# Fitting a helical minibinder to a Vibrio immunoglobulin-like domain

The surface in question is a patch of beta strands and neighboring loops on an immunoglobulin-like domain-containing protein from Vibrio. It mixes hydrophobic side chains with charged and polar ones, and our binder is a helical protein of 69 residues. All structures and binding effects here are computed, not measured.

Target: MIDTAPEKTTITDTIDVVTVDLSADVATIAEGVDGDNQPNQITYTATLSGGVANNDITVTLANGEEIVIKAGDSSGNVSIDVQDDDVYQDSEIIENNINTVVEGAGNPQLEFLVKAEDTGATVTVA

Starting binder: SRSERQELIQELAEIAYEAYKAAGGEDLSYEELREIFREAWEEIFGPIDDDDEDEFENYFPNFVAWLSR

Predicted complex (target, then binder):
Amino acid sequence: MIDTAPEKTTITDTIDVVTVDLSADVATIAEGVDGDNQPNQITYTATLSGGVANNDITVTLANGEEIVIKAGDSSGNVSIDVQDDDVYQDSEIIENNINTVVEGAGNPQLEFLVKAEDTGATVTVA
Amino acid sequence: SRSERQELIQELAEIAYEAYKAAGGEDLSYEELREIFREAWEEIFGPIDDDDEDEFENYFPNFVAWLSR
Repeated sequence: MIDTAPEKTTITDTIDVVTVDLSADVATIAEGVDGDNQPNQITYTATLSGGVANNDITVTLANGEEIVIKAGDSSGNVSIDVQDDDVYQDSEIIENNINTVVEGAGNPQLEFLVKAEDTGATVTVA
Repeated sequence: SRSERQELIQELAEIAYEAYKAAGGEDLSYEELREIFREAWEEIFGPIDDDDEDEFENYFPNFVAWLSR
């Protein structure tokens, strides 16, 4: 009968979860440089399970790097060089994982943002 | 398409948020919020062990941030 409600779409008394997962662009990588003398790189991507970020999201990785998913995007990435470092011990596996996920401020936080359960991203050195 | 893990986390969040509202909402201290979230976690996933503590500490601050929206 009477529809006087302005819209304020106000369904915000529910909590929706979005997860962040981590992947690497390669499963194996060579140590050192390739034939054109450039270091090989691993690119790690953090991806939201759905939708897009409402605020910038800073994803901190176990290797000390950060990925920022910018507001409006559904993913972000960072690349690292795989150095021929050394070594006195060979590492056969490069492991990484999400340590923390932190959402910035500025816009309303409409979703509960957490890391996915298994965010391991492992690259084998061949 | 939501995974089983995401559905359990959704239940956790709903239980924790209802408990937050019932316990007083904005008047709660950080430690009180942590205990509310811990109790909800334990209801969904069972007692927290050493392997769970890292995941708890990654989820709990984001719950607090969402409450502050």

Every substitution is made in the binder, on top of the running best.

## Design 1: R to E at position 5, Q to R at 6, L to R at 8, E to L at 55

The starting binder has no dependable pose, so the old residues have no contacts to read. Is this variant a predicted gain, loss or neutral change?

Result: A large gain, and the new running best.

In helix 1, E5 packs against target A116 and E117, hydrogen bonding to the E117 backbone despite their like charges. R6 lies on target V17, S49 and G50, and R8 forms a salt bridge with E117. From helix 3, L55 packs against target K115 and E117. Removing an acid at 55 and adding a base at 8 plausibly suits E117, though no substitution can take sole credit.

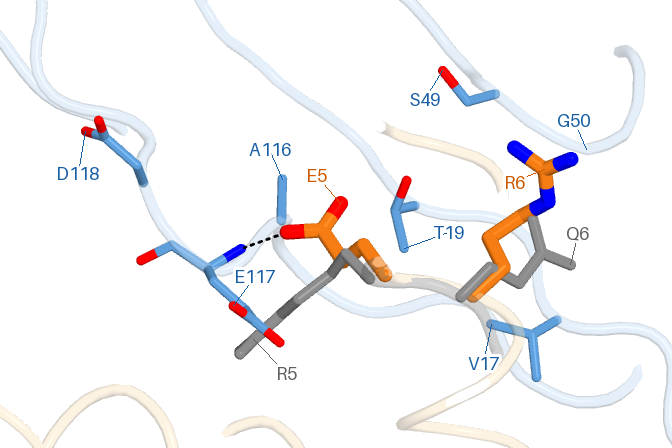
Q to R at position 6 and R to E at 5 near target V17, S49 and E117, with the old binder overlaid on the new pose (old side chains gray, new orange, target blue). Each close-up shows one of several predicted models, with close polar atoms joined by dashes; the discussion ignores those that don't recur across predictions.

## Design 2: R to G at position 8, E to D at 14, E to R at 18, Y to E at 59

R8 pairs with target E117, E14 grazes target T12, and E18 has no stable contact. Y59 rests on target V114 and hydrogen bonds to the K115 backbone. Gain, loss or no change in predicted binding?

Result: A large loss.

No reliable pose remains. Losing both a salt bridge and an aromatic contact could explain it, and glycine may also loosen the helix.

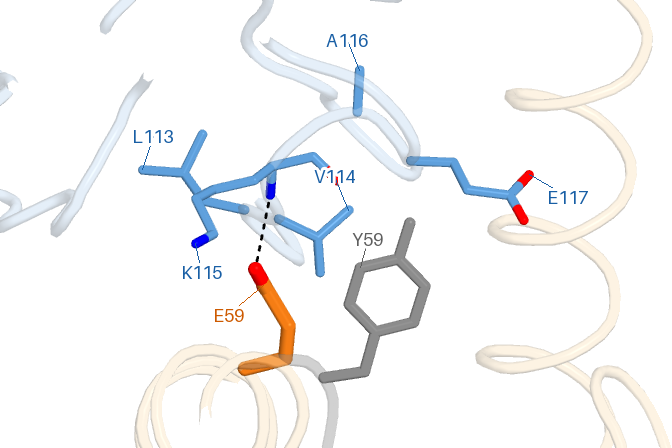
Y to E at position 59, beside target V114 and K115.

## Design 3: R to M at position 8

Here R8, the partner of target E117, changes alone. Would that be expected to raise or lower binding relative to the running best?

Result: Lower it, most likely.

M8 makes no lasting contact, and the binder's Y59 and R69 each lose a hydrogen bond to the target backbone. Methionine is long but uncharged, suggesting that charge matters here.

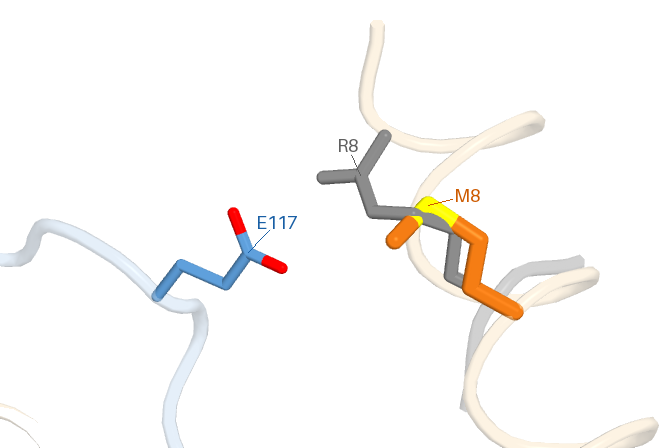
R to M at position 8, with target E117.

## Design 4: K to N at position 21

The binder's K21, in helix 1, has no consistent target contact. Should we label this a predicted gain, loss or neutral change?

Result: Neutral.

N21 also stays off the target, which probably explains the tolerance. The binder's R69 loses its hydrogen bond to target E111 at no evident cost.

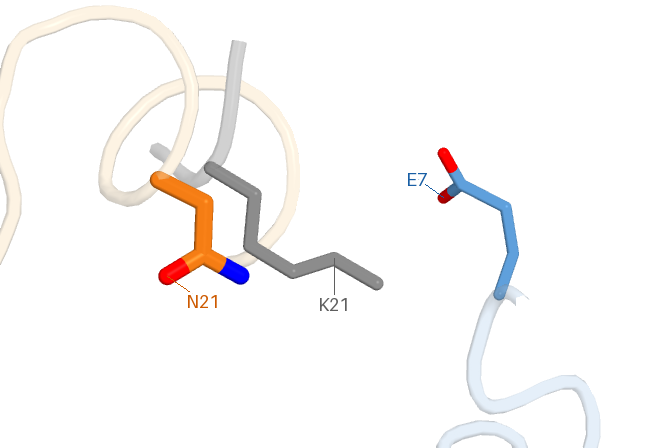
K to N at position 21, with target E7.

## Design 5: N to D at position 62

N62, in helix 3, packs against target F112 and V114 and hydrogen bonds to the L113 backbone. Does the model give a gain, a loss or no change?

Result: A large loss.

D62 keeps the packing, but its hydrogen bond goes, as does that of binder Y59. Aspartate has asparagine's shape without its donor group, and likely pays for placing a charge against hydrophobic residues.

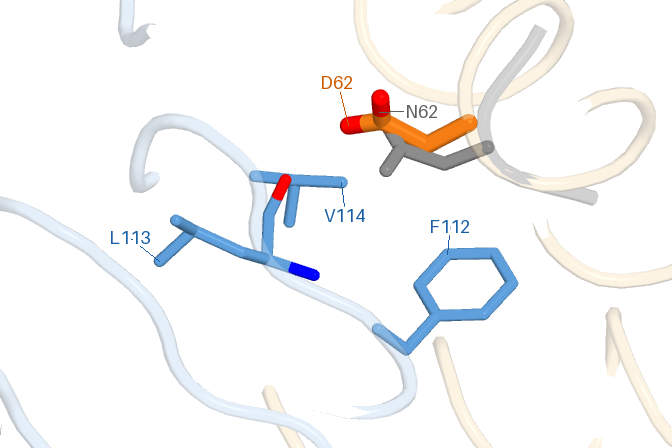
N to D at position 62, facing target F112, L113 and V114.

## Design 6: Q to L at position 10, Y to G at 17

Q10 touches target I15 and V17 and hydrogen bonds to the I15 backbone. The binder's Y17 has no stable target contact. Should predicted binding rise or fall?

Result: Fall, and by a lot.

L10 retains only the packing on target I15, and G17 stays out of contact. The lost contacts may matter, or glycine may destabilize helix 1.

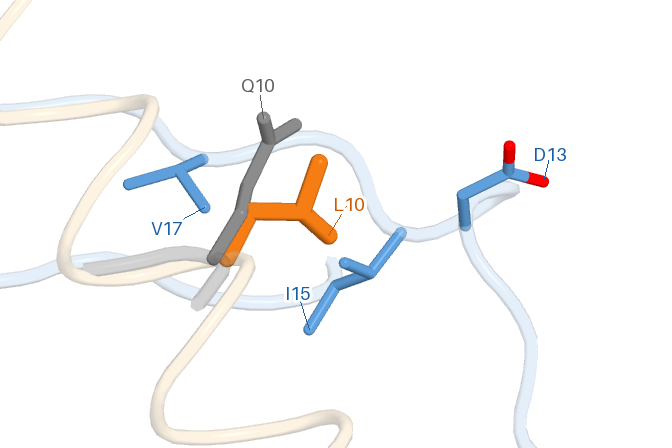
Q to L at position 10, near target I15 and V17.

## Design 7: E to R at position 5, Q to K at 10, Y to M at 17, R to M at 69

E5 holds target A116 and E117, Q10 meets target I15 and V17, and Y17 lies off the interface. The terminal R69 hydrogen bonds to the backbone of target L110 and E111. Is the computed label gain, loss or neutral?

Result: A large loss.

The binder no longer settles into a trustworthy pose. Three residues that bond to target backbone change together, so the blame cannot be divided.

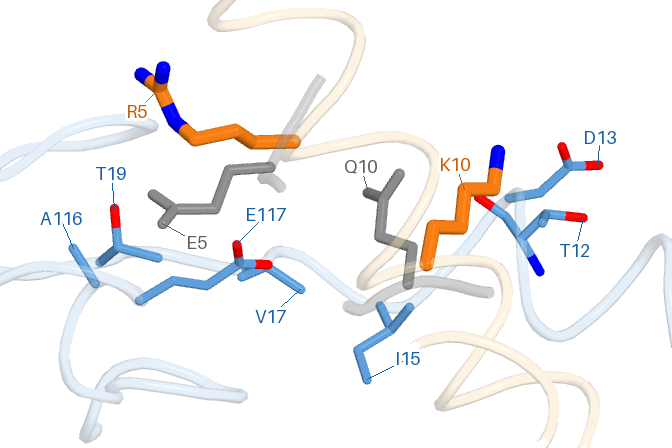
E to R at position 5 and Q to K at 10, overlaid on the earlier pose near target I15, V17 and E117.

## Design 8: Q to N at position 10, F to L at 45, L to V at 55, N to T at 62

Q10 contacts target I15 and V17, while F45 in helix 2 brushes target E117. L55 covers target K115 and E117, and N62 meets target F112 through V114. Predicted gain, loss or no change?

Result: A large loss.

The pose becomes uncertain. The smaller side chains may fall short of their partners, and valine and threonine are relatively poor helix formers.

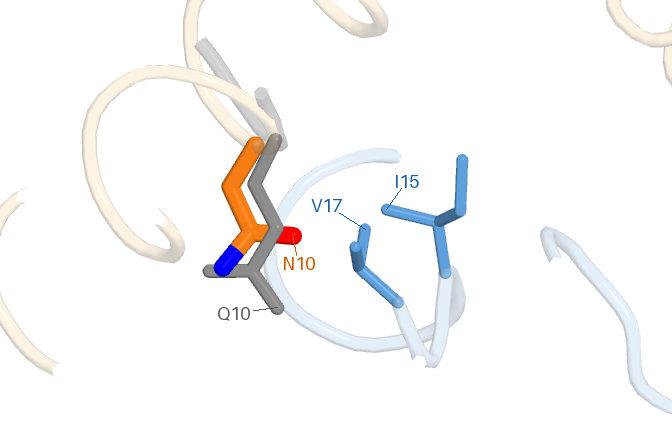
Q to N at position 10, overlaid on the earlier pose beside target I15 and V17.

## Design 9: R to M at position 8, E to D at 14 and 18, F to Y at 63

R8 bridges to target E117 and F63 packs against target F112. E14 only skims target T12, and E18 makes no regular contact. Would you expect binding to go up or down?

Result: Down, most likely.

M8 and D18 lack stable contacts, D14 grazes target D13, and Y63 hardly reaches F112. Methionine at 8 is already unfavorable alone, so it may account for the drop.

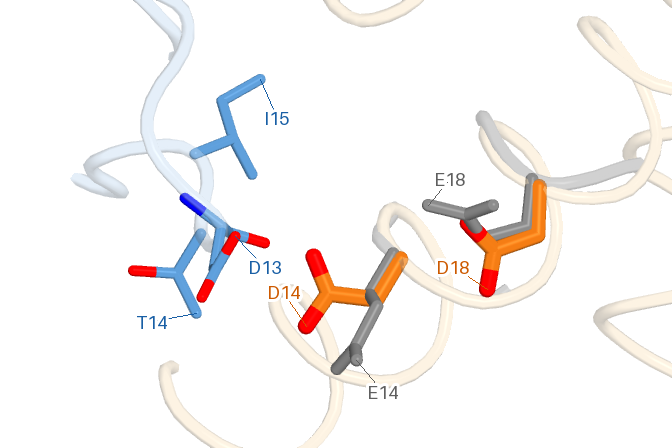
E to D at positions 14 and 18 near target D13, T14 and I15, with the old binder overlaid on the new pose.

## Design 10: K to H at position 21, N to Q at 62

K21 is off the interface, while N62 sits on target F112 and V114 and bonds to the L113 backbone. Would the model call this a gain, a loss or neutral?

Result: A loss.

H21 remains unengaged. Q62 shifts to target V114 and K115, bonding to the K115 backbone as binder Y59 loses its own bond there. The extra methylene seems to disturb the fit along this strand.

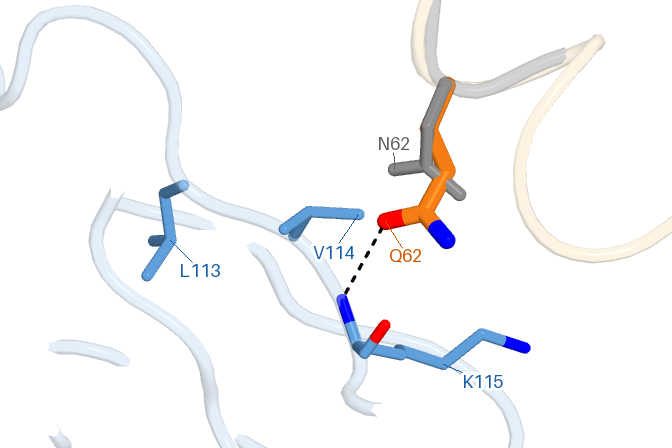
N to Q at position 62 beside target L113, V114 and K115, with the old binder overlaid on the new pose.

## Design 11: R to K at position 6, E to L at 18

R6 spreads across target V17, S49 and G50, and E18 has no persistent partner. Gain, loss or no change in modelled binding?

Result: A large loss.

K6 hydrogen bonds to the target V17 backbone but loses the packing, and binder R2 leaves target S49. L18 makes no stable contact. Arginine's broad, flat tip may matter more than its charge, although position 18 could contribute.

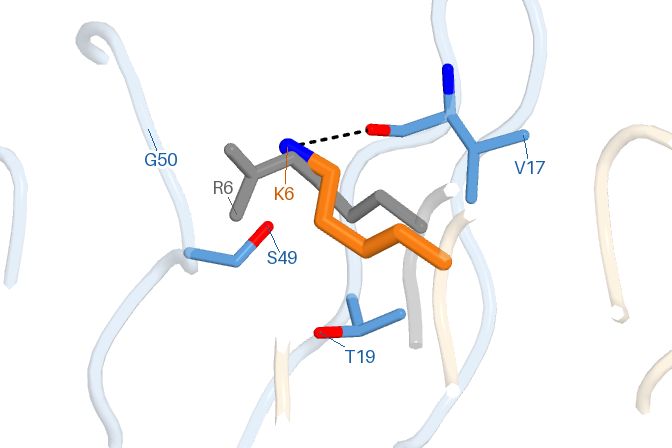
R to K at position 6, near target V17, S49 and G50.

## Design 12: R to M at position 2, Y to F at 59

R2 packs against target D21 and S49 and forms a salt bridge with D21. Y59 touches target V114 and bonds to the K115 backbone. Is binding predicted to rise or fall?

Result: Fall, most likely.

M2 only brushes the target. F59 keeps V114 but, lacking a hydroxyl, drops the hydrogen bond. New backbone bonds from binder N58 and W66 apparently do not compensate.

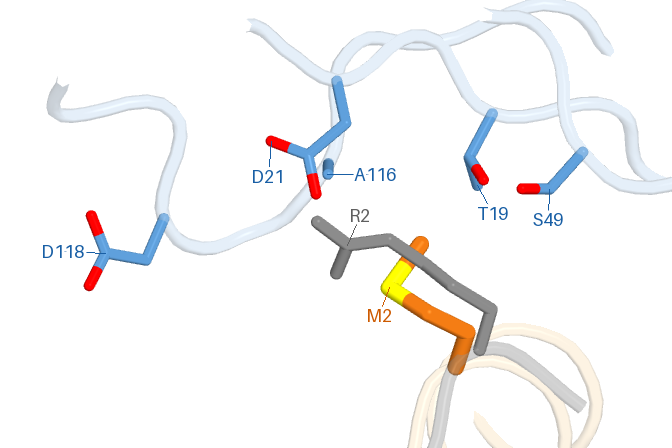
R to M at position 2, near target D21 and S49.

## Design 13: Y to F at position 17, F to M at 63

The binder's Y17 has no lasting target contact, and F63 leans on target F112. Which label fits the prediction: gain, loss or neutral?

Result: Loss.

F17 stays clear and M63 still meets F112, so their contacts explain little. Binder Y59 and R69 lose their backbone hydrogen bonds, perhaps through a shift of helix 3, though R69 gains a salt bridge with target E111.

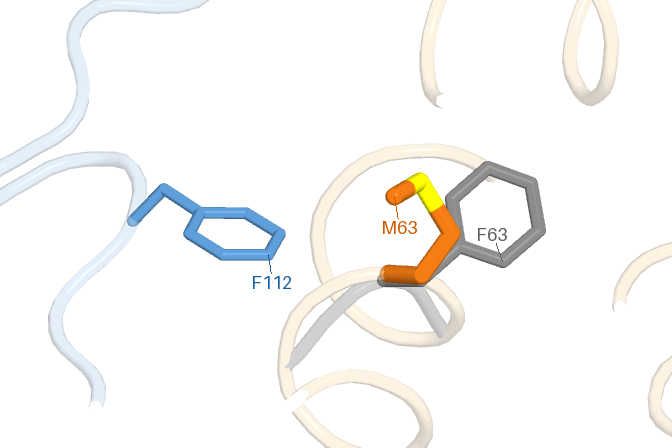
F to M at position 63, against target F112.

## Design 14: R to V at position 8

R8 supplies the salt bridge to target E117. Does valine bring a computed gain, loss or no change?

Result: A loss.

V8 has no stable contact, and binder Y59 loses its bond to target K115. As with methionine, a nonpolar side chain appears unable to replace the charge pair.

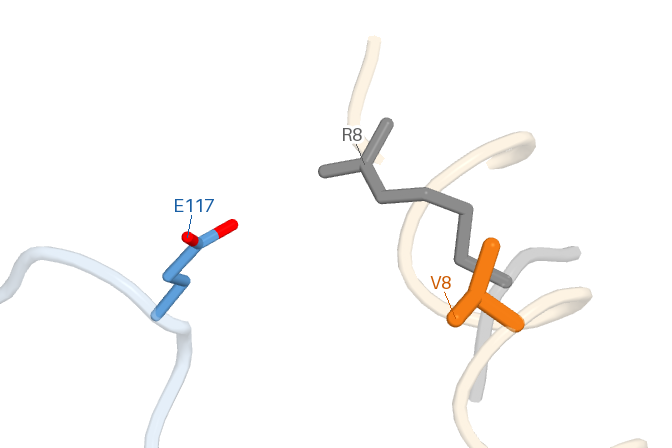
R to V at position 8, with target E117.

## Design 15: I to E at position 9, Y to S at 17

I9 nestles against target V17 and F112, while the binder's Y17 lies outside the interface. Should this raise or lower predicted binding?

Result: Lower it sharply.

No convincing pose emerges. A carboxylate on this hydrophobic patch is the likely problem, though serine could also weaken the binder's fold.

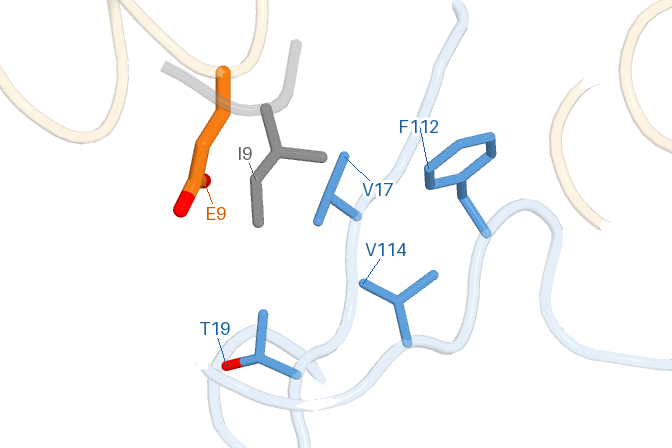
I to E at position 9, overlaid on the earlier pose by target V17, F112 and V114.

## Design 16: E to L at position 5, E to H at 18

E5 packs against target A116 and E117 and bonds to the E117 backbone, close to that residue's negative charge. E18 has no stable partner. Is this a predicted gain, loss or neutral change?

Result: A large loss.

L5 keeps the packing but loses the hydrogen bond, and H18 stays unengaged. That bond may be worth more than the repulsion costs, although an effect from position 18 remains possible.

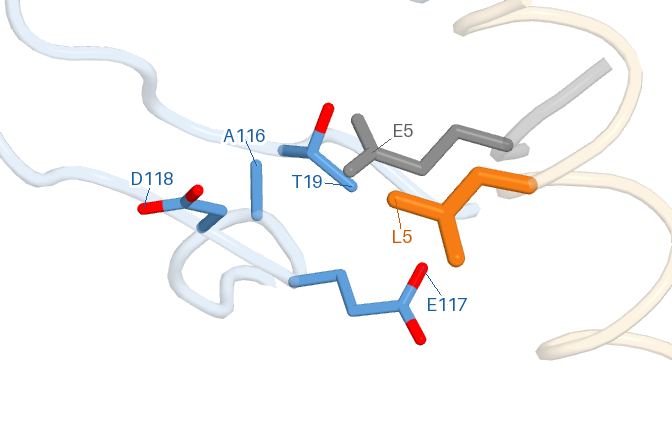
E to L at position 5, beside target A116 and E117.

## Design 17: W to L at position 66

W66, late in helix 3, packs against target I15, E111 and F112. Gain, loss or no change in expected binding?

Result: A gain, and L66 joins the running best.

L66 keeps I15 and E111 but gives up F112. Binder E14 gains a hydrogen bond to the target I15 backbone and R69 reaches target Q109, while Q10 stops packing on I15. The smaller side chain may let the helices seat more comfortably.

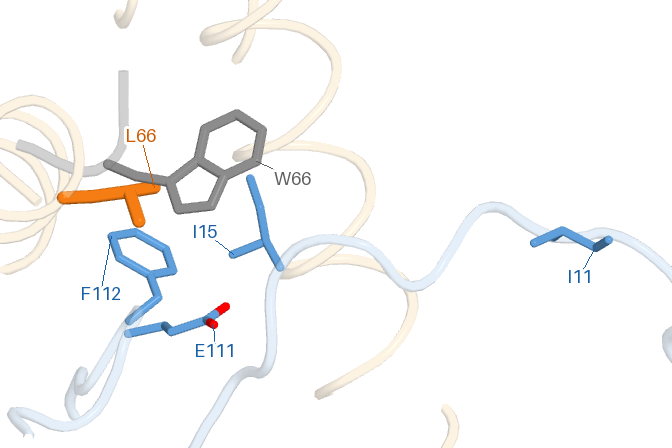
W to L at position 66, among target I15, E111 and F112.

## Design 18: Q to R at position 10, I to R at 15

Q10 now only hydrogen bonds to the backbone of target I15. The binder's own I15 has no consistent target contact. Would these substitutions be expected to raise or lower binding?

Result: Raise it, most likely, and both carry forward.

R10 trades the hydrogen bond for packing across target T14, I15 and V17, while R15 makes no stable contact. Binder A13 leaves target I15, and N62 loses its bond to target L113. Arginine's reach may help, as may added positive charge near an acidic target, but neither substitution is tested alone.

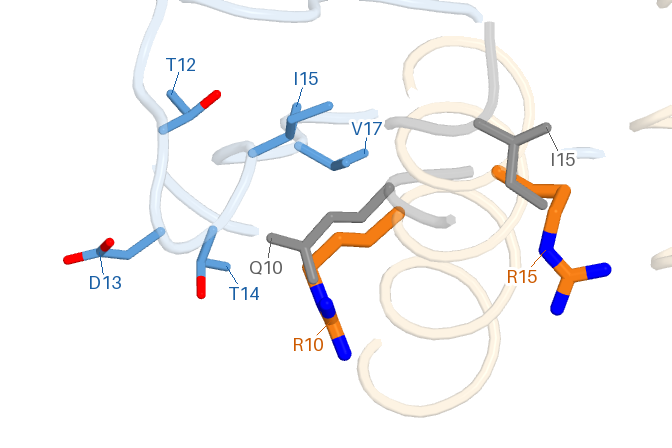
Q to R at position 10 and I to R at 15, near target T14, I15 and V17.

## What this target wants

Design 18 is the best overall, combining the substitutions from designs 1, 17 and 18. It has a confident modelled interface and is predicted to bind far better than the start.

Final binder: SRSEERERIRELAERAYEAYKAAGGEDLSYEELREIFREAWEEIFGPIDDDDEDLFENYFPNFVALLSR

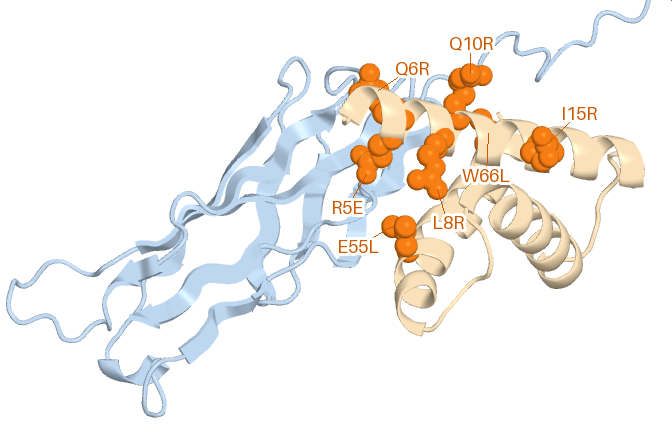
The final complex, with the target pale blue, the binder pale orange and side chains that differ from the start as orange spheres.

The predictions favor an interface carried by helices 1 and 3. In helix 1, that means arginines at 2 and 8 to pair with target D21 and E117, and arginines at 6 and 10 to lie across the surface around target V17. Position 5 suits a glutamate that bonds to the E117 backbone, and position 9 a hydrophobic side chain against target V17, F112 and V114.

In helix 3, they favor leucine at 55, tyrosine at 59 for packing and a bond to target K115, neutral asparagine at 62, and leucine over tryptophan at 66. Binder E14, N58 and R69 add further bonds to the target backbone, while position 21 tolerates asparagine.

They argue most directly against nonpolar residues at 8 and aspartate at 62. With less certainty, since other substitutions come along, they also discourage an acid at 9 or 59, lysine at 6, leucine at 5, and replacing the binder's Y17 or F63.